A tryptophan on one of the target's strands, next to an aspartate and near a helix with a greasy face, is the landmark of this site. The target is a bacterial N-acetyltransferase domain-containing protein, and the binder is a 112-residue nanobody. Every structure and binding effect here is a computer model's best guess, and none has been measured.

Target sequence: MTFWTAWDGDALLGCGALKSLGADHGEIKSMRTARAHLRKGVPQAVLTVLLNEAERRGYARINLETGSSPAFLPAHALYARNGFARCGPFGDYLPNAFSVFMSKALPVRPAW

Starting nanobody: EVQLVESGGGLVQAGGSLRLSCVASGIILSKHTMAWYRQPPGNERDWVATILKRFTFYADSVKGRFTVSRDNAKNTLYLQMNSLEPEDTATYYCWDANTQIWGQGTLVTVSS

The predicted pose of the binder on its target:
């Protein structure tokens, strides 16, 4: 699992992680934005970097789990704008009322 | 049409500093996600640092020692490398995430 931290100079703004699920499949985890830096485009920037790396690794699909409560509606919108769609549980996840699962297909590209 | 040309590599003693440059043509560098990767002799290509808008991202092994930046007027990406260690010896590559294009690389050798 690889962990990214987003910075502006010495200020830590947020983070995210990319985990291999085996084969050509990945999972985004640990998406967080520092409270003091909300509304600065940090979640989109982190997501962009994670998706670029997933594509560079040759992943054909990337998944995530997020919260189901109204507090997570902005996250759902962010993921939808970036091509994620709702899906069922994946990997070792079981269905539950507190989780939303989303998935995105990635283009397969030459290494150049 | 898209080209990335690295320069500034060379031989340096441990504890020293170097600044790498990557001149871009065929893209507006400030509108792209740009990164540095490195390939140590006999090893895989590893991520070093990324710049996206005002956000920067660093591998743990270089955070605090390396700084990624760019000069939009010169369409140039930089990597300032301080406190260099023999383990930093590698060919360093510029990468444009949006086009998936690599530069040809510049060799950095850090002697003990």
């Amino acid at each position: 699992m690889t962990f990214w931290t987003a910075w502006d100079g010495d200020a830590l703004l947020g983070c995210g992680a990319l985990k291999s699920l085996g084969a050509d499949h990945g999972e985004i985890k640990s998406m967080r934005t520092a409270r003091a830096h909300l509304r600065k485009g940090v979640p989109q920037a982190v997501l962009t970097v994670l998706l670029n790396e997933a594509e560079r690794r040759g992943y054909a699909r990337i998944n995530l789990e997020t919260g189901s409560s109204p507090a997570f509606l902005p996250a759902h919108a962010l993921y939808a704008r970036n091509g994620f769609a709702r899906c069922g549980p994946f990997g070792d996840y079981l269905p539950n009322a507190f989780s939303v699962f989303m998935s995105k297909a990635l283009p397969v590209r030459p290494a150049w | 049409e898209v080209q990335l040309v690295e320069s500034g590599g060379g031989l340096v003693q441990a504890g020293g500093s170097l600044r790498l440059s990557c001149v871009a043509s065929g893209i507006i560098l400030s509108k792209h996600t740009m990164a540095w990767y490195r390939q140590p002799p006999g090893n895989e290509r590893d991520w070093v640092a990324t710049i996206l808008k005002r956000f920067t991202f660093y591998a743990d092994s270089v955070k605090g020692r390396f700084t990624v930046s760019r000069d939009n007027a010169k369409n140039t990406l930089y990597l300032q490398m301080n406190s260099l260690e023999p383990e930093d010896t590698a060919t360093y590559y510029c990468w444009d995430a949006n086009t998936q294009i690599w530069g040809q690389g510049t060799l950095v050798t850090v002697s003990s």

Residues are numbered sequentially along each chain, without an antibody numbering scheme. The binder's CDR2 lies against the target's strand around Trp7 and the helix around Val49, while CDR3 meets that helix farther along. Each candidate adds mutations to the reference, the best design so far.

## L52P and Y58F

In CDR2, Leu52 rests on the target's Ala45 and Thr48, and Tyr58 grazes its Thr5 and Trp7. Would L52P with Y58F bind more weakly than the reference, or more strongly?

Much more weakly, the model predicts, and it finds no reliable binding arrangement. Proline shortens the side chain and constrains the backbone, so it is a likelier culprit than the lost hydroxyl.

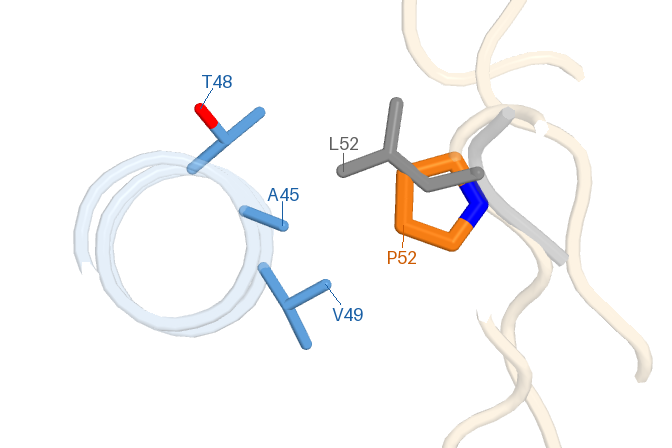
L52P near target Ala45, Thr48 and Val49, with the old side chain gray, the new one orange and target residues blue. The close-ups each come from a single predicted structure, whose polar contacts are dashed; the discussion ignores those that don't recur across predictions.

## F57L and A97V

Binder Phe57 bridges the target's strand (Trp4, Thr5, Ala6) and helix (Val46, Val49), while Ala97 in CDR3 touches target Asn52. Do F57L and A97V make the binder stick better?

No, predicted binding is far worse. Both new residues keep the old partners, and binder Thr50 now meets Val49. However, the binder's Arg54 loses its salt bridge to Asp8, its Leu52 leaves Thr48, and its Gln100 leaves Glu55. Altered side-chain shapes may shift the whole binder.

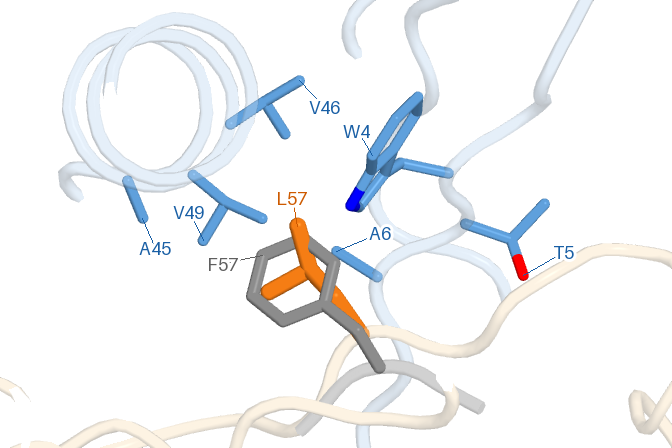
F57L among target Trp4, Ala6, Val46 and Val49.

## T50I and Y58F

Thr50 in CDR2 only brushes the target's Val49, and Tyr58 is just as loosely placed beside Thr5 and Trp7. Does T50I with Y58F improve binding?

Yes, in the prediction, and this candidate becomes the reference. Ile50 settles against Val49, while Phe58 remains peripheral. Replacing a polar side chain with a longer hydrocarbon beside a valine plausibly explains the gain, though the pair is not separated.

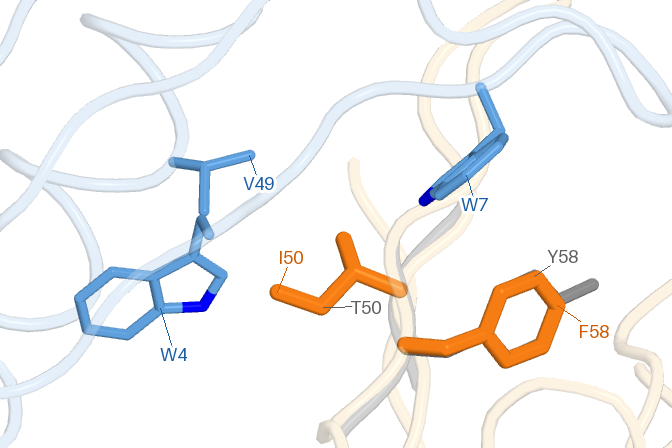
T50I and Y58F with target Trp4, Trp7 and Val49.

## T56D and F58Y

Binder Thr56 forms a backbone-to-backbone hydrogen bond with the target's Trp7, which Phe58 skims. How would T56D and F58Y change the interaction?

They are expected to weaken it greatly. The hydrogen bond survives and Tyr58 stays marginal, so the contacts offer no explanation. Aspartate may pair poorly with a strand, or be repelled by the target's Asp8.

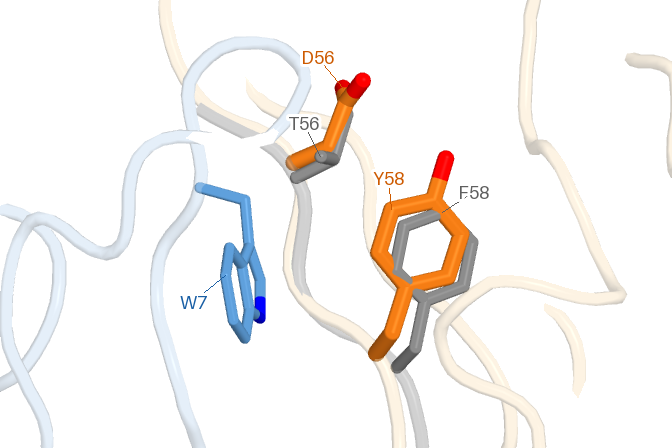
T56D and F58Y beside target Trp7.

## F57V and F58M

The reference's Phe57 spans strand and helix, now reaching target Ala45 too, while Phe58 sits at the rim. How should F57V with F58M rank for binding?

Far below the reference, by computation, with no dependable pose. Valine probably cannot fill the space occupied by the ring at 57, although methionine may share the blame.

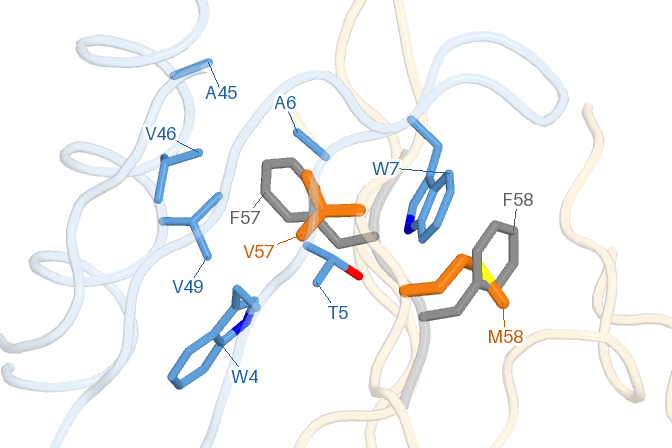
F57V and F58M with target Trp4, Trp7, Val46 and Val49.

## T56K and F58P

Binder Thr56 holds the target's Trp7 through its backbone, and Phe58 hardly engages it. Would T56K with F58P bind more weakly or more strongly?

More strongly, the model suggests, so both mutations join Ile50 in the reference. Lys56 preserves the hydrogen bond, and Pro58 lies against Trp7. Proline rings often sit well on aromatic ones, and lysine may suit the nearby target Asp8, though no salt bridge appears. Either mutation could contribute.

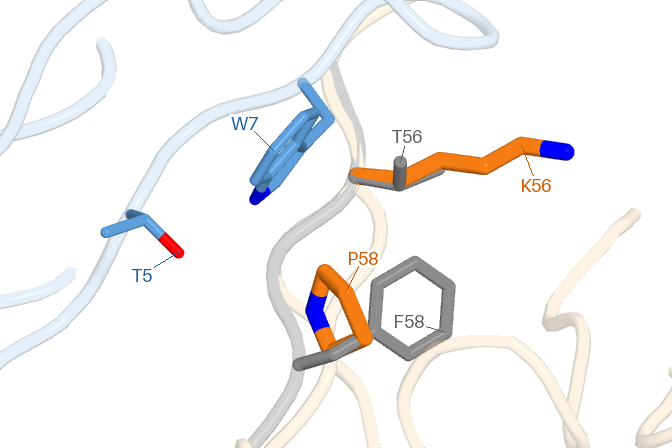
T56K and F58P beside target Thr5 and Trp7.

## L52F and F55M

Binder Leu52 covers target Ala45 and Thr48, while Phe55 nestles among Leu13, Gly41, Val42 and Ala45. Do L52F and F55M tighten the grip?

No, the modelled grip is much weaker. Phe52 loses Thr48, and Met55 loses Gly41. Both remain hydrophobic, which suggests that shape matters here as well as greasiness.

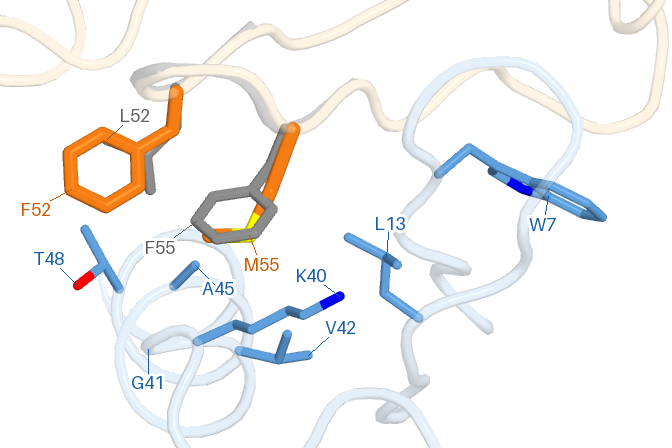
L52F and F55M with target Leu13, Gly41, Val42, Ala45 and Thr48.

## L52I and Q100A

Besides Leu52's hold on the helix, the binder uses Gln100 in CDR3 to hydrogen-bond with the backbone of target Asn52 and lean on Glu55 and Arg109. Does L52I with Q100A improve binding?

No, predicted binding declines. Ile52 keeps Ala45 and Thr48, but Ala100 retains only a faint touch on Arg109. The binder's Trp95 and Trp102 also part from target Asn52 and Arg56, respectively. Shortening the glutamine probably loosens this end of the interface.

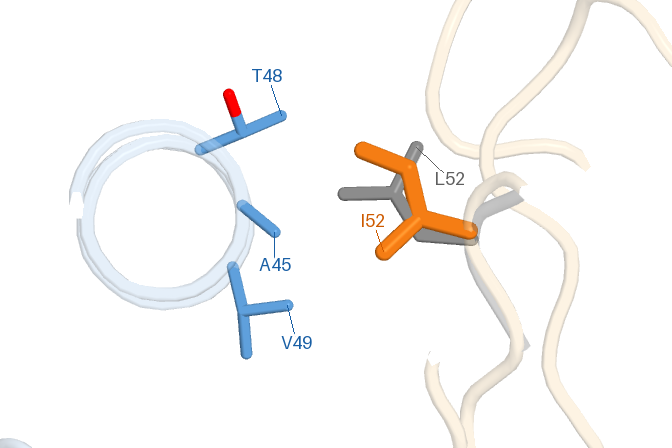
L52I near target Ala45, Thr48 and Val49.

## F55I and Q100E

Binder Phe55 occupies the patch around target Leu13 and Val42, and Gln100 lies against target Glu55. How would F55I and Q100E change the interaction?

They would weaken it sharply, according to the model. Ile55 gains Ala6 but gives up Gly41 and Ala45. Glu100 loses the hydrogen bond and brings negative charge close to Glu55, while binder Trp95 leaves target Asn52. Poorer fit and repulsion may both contribute.

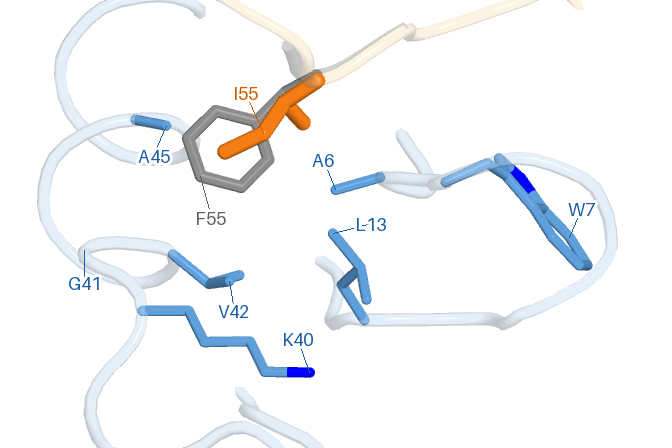
F55I with target Ala6, Leu13, Gly41, Val42 and Ala45.

## I50T and K56T

Binder Ile50 contacts the target's Val49, and Lys56 pairs with its Trp7 backbone. Where should I50T with K56T rank?

Far below the reference in predicted binding, with no trustworthy pose. This candidate differs from the start only by Pro58, so proline alone appears insufficient. It seems to need Ile50, Lys56 or both.

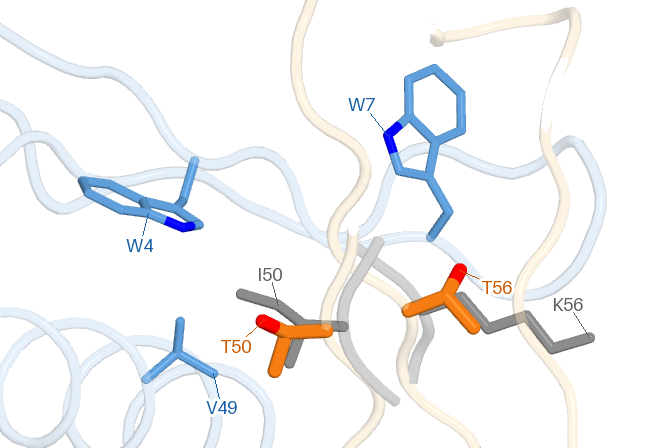
I50T and K56T with target Trp4, Trp7 and Val49.

## T33L and R54Y

Thr33 in CDR1 lightly touches target Thr48 and Asn52, and Arg54 in CDR2 forms a salt bridge with Asp8. Would T33L with R54Y bind more weakly or more strongly?

Much more weakly, it is predicted, and the binder's placement becomes uncertain. Tyrosine cannot supply arginine's charge, and leucine may crowd the helix.

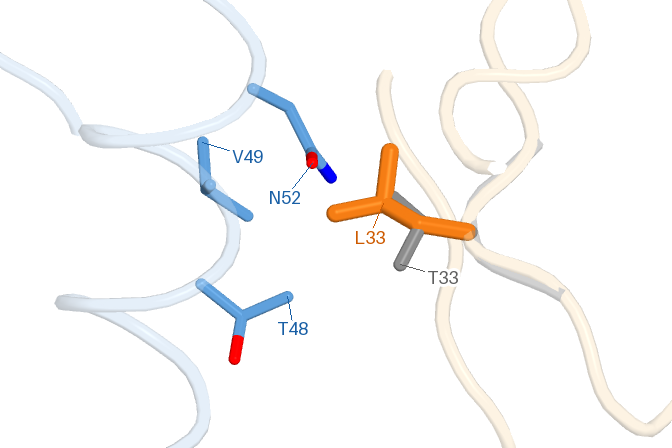
T33L, overlaid on the reference pose, near target Thr48, Val49 and Asn52.

## L52S and P58Q

Binder Leu52 and Pro58 make nonpolar contacts with the target's helix and Trp7, respectively. Do L52S and P58Q help the binder stick?

No, computed binding falls steeply and no convincing complex emerges. Both replacements are polar, and serine is also small, so hydrophobic contact is probably lost on both sides.

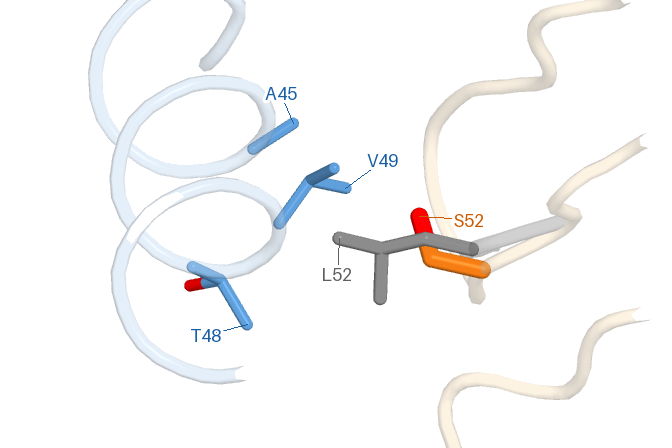
L52S, overlaid on the reference pose, near target Ala45, Thr48 and Val49.

## F57I and A97P

Binder Phe57 lies between the target's strand and helix, and Ala97 meets target Asn52. Does F57I with A97P improve binding?

No, the prediction is far worse and gives no settled pose. Branched isoleucine may be a poor substitute for a flat ring, and proline could distort CDR3.

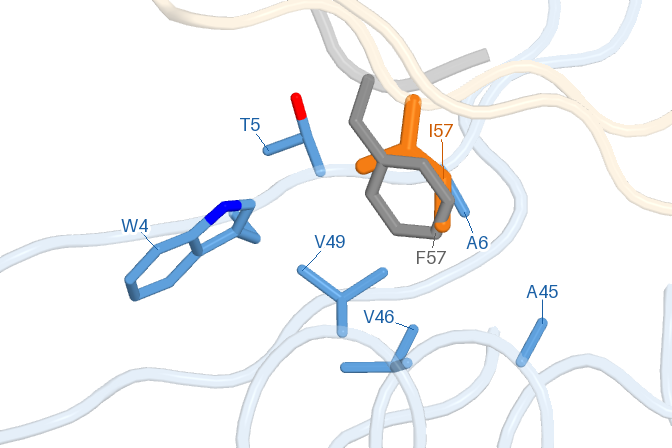
F57I among target Trp4, Ala6, Val46 and Val49.

## K56R and F57R

Binder Lys56 bonds to the target's Trp7 backbone, next to Phe57 in its hydrophobic groove. How would K56R and F57R change the interaction?

They are predicted to weaken it severely, leaving the docking unresolved. K56R conserves charge, so the likelier problem is F57R, which would put a charge among the target's valines and alanines.

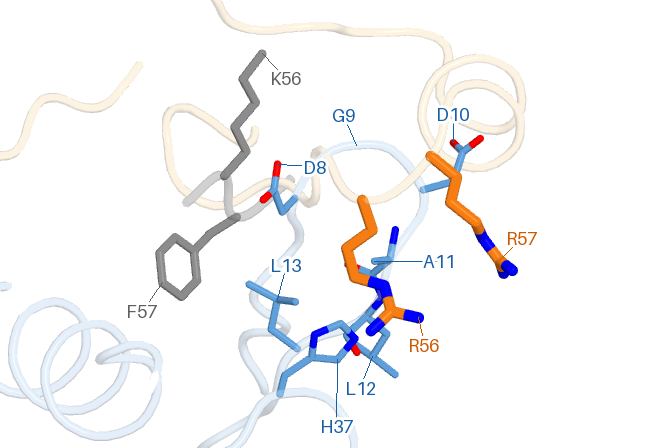
K56R and F57R, overlaid on the reference pose, with target Asp8, Asp10, Leu13 and His37.

## L52Q and R54L

Binder Leu52 lies on the target's helix, while Arg54 pairs with its Asp8. How should L52Q with R54L rank?

Below the reference in modelled binding. Gln52 still reaches Ala45 and Thr48, but Leu54 has no salt bridge and only skims Trp7. The lost charge pair is a plausible cost, although the binder can evidently dock without it in the model.

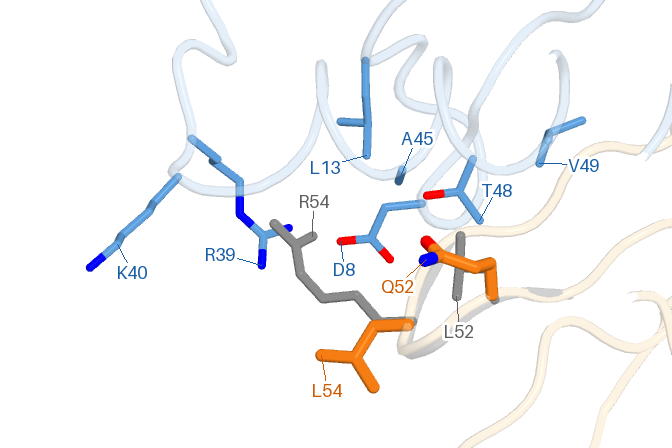
L52Q and R54L with target Asp8, Lys40, Ala45 and Thr48.

## P58Y and Q100R

Binder Pro58 sits on target Trp7, and Gln100 lies by Glu55 and Arg109 while bonding to the Asn52 backbone. Would P58Y with Q100R bind more weakly or more strongly?

More weakly, the model indicates. Arg100 gains a salt bridge with Glu55, and both it and binder Trp102 reach target Trp112. But it loses the hydrogen bond and approaches the positive Arg109, while Tyr58 makes only slight contact with Trp7. These costs seem to outweigh the gains.

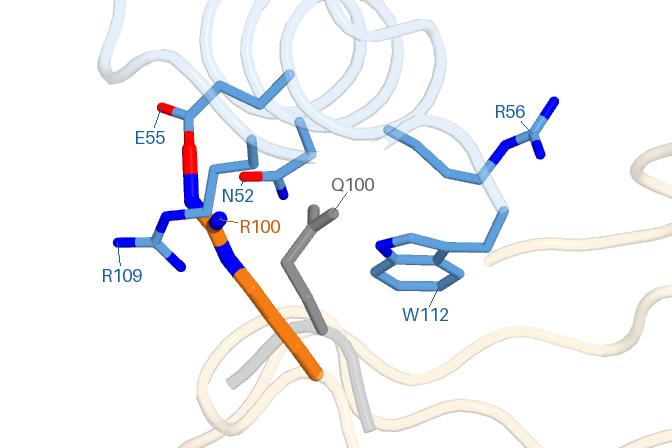
Q100R with target Asn52, Glu55, Arg109 and Trp112.

## L52W and R54S

Binder Leu52 meets target Ala45 and Thr48, and Arg54 offsets the charge of Asp8. Do L52W and R54S give a better hold?

No, the expected hold is far weaker. Trp52 adds target Gln44 to its contacts, and binder Thr33 gains a hydrogen bond to target Asn52, but Ser54 has no lasting partner. The lost salt bridge, perhaps compounded by tryptophan's bulk, may be responsible.

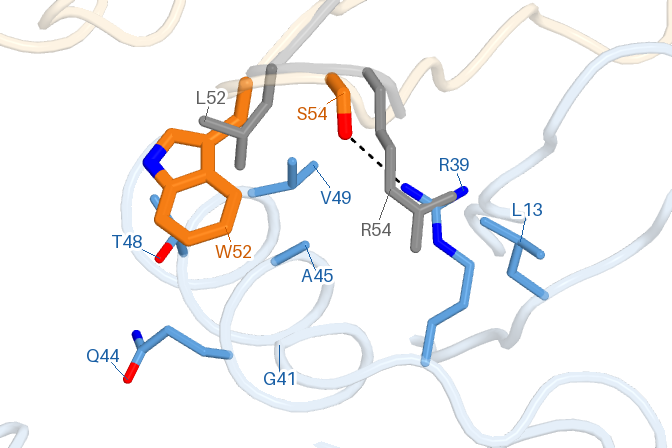
L52W and R54S with target Gln44, Ala45, Thr48 and Val49.

## F57W and T99K

Binder Phe57 fills the groove beside target Trp4, while Thr99 in CDR3 just reaches Arg109. Does F57W with T99K improve binding?

No, predicted binding is much worse, with no well-defined pose. Tryptophan may be too large for the groove, and lysine could be repelled by Arg109.

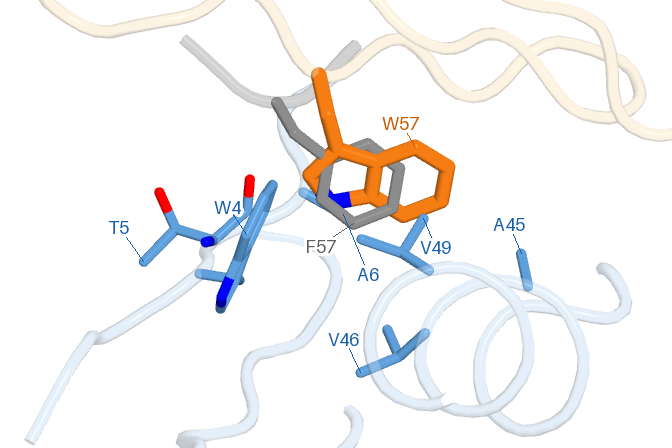
F57W among target Trp4, Ala6, Val46 and Val49.

## What the predictions favor

The best design overall carries T50I, T56K and Y58P. It is predicted to bind better than the start, with a confidently modelled interface.

Final sequence: EVQLVESGGGLVQAGGSLRLSCVASGIILSKHTMAWYRQPPGNERDWVAIILKRFKFPADSVKGRFTVSRDNAKNTLYLQMNSLEPEDTATYYCWDANTQIWGQGTLVTVSS

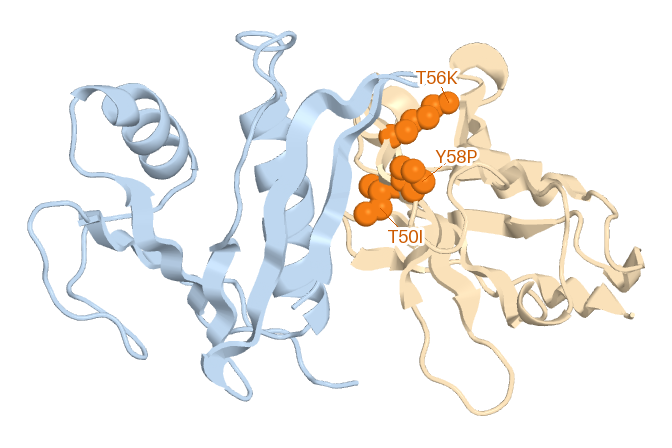
The final complex, with the target pale blue, the binder pale orange and side chains that differ from the start as orange spheres.

The predictions favor a closely fitted, largely hydrophobic CDR2. The binder's Phe57 fills the groove between strand and helix, Phe55 covers target Leu13 and Val42, Leu52 lies on Ala45 and Thr48, and Ile50 meets Val49. Every candidate that replaces one of these fares worse, although each carries a second mutation, so individual effects remain inferred.

Along the target's strand, the favored combination is Arg54 for Asp8, Lys56 with its backbone bonded to Trp7, and Pro58 against that tryptophan. At the other end, neutral Gln100 suits the space between the target's oppositely charged Glu55 and Arg109. The binder's Tyr37, Trp47, Lys63, Trp95 and Trp102 also make contacts, but are never varied.

The predictions argue against resizing or charging position 57, shrinking or enlarging 52, removing the positive charge at 54, and placing an acid at 56 or 100. An added contact does not appear to pay when it comes with the loss of a well-fitted one.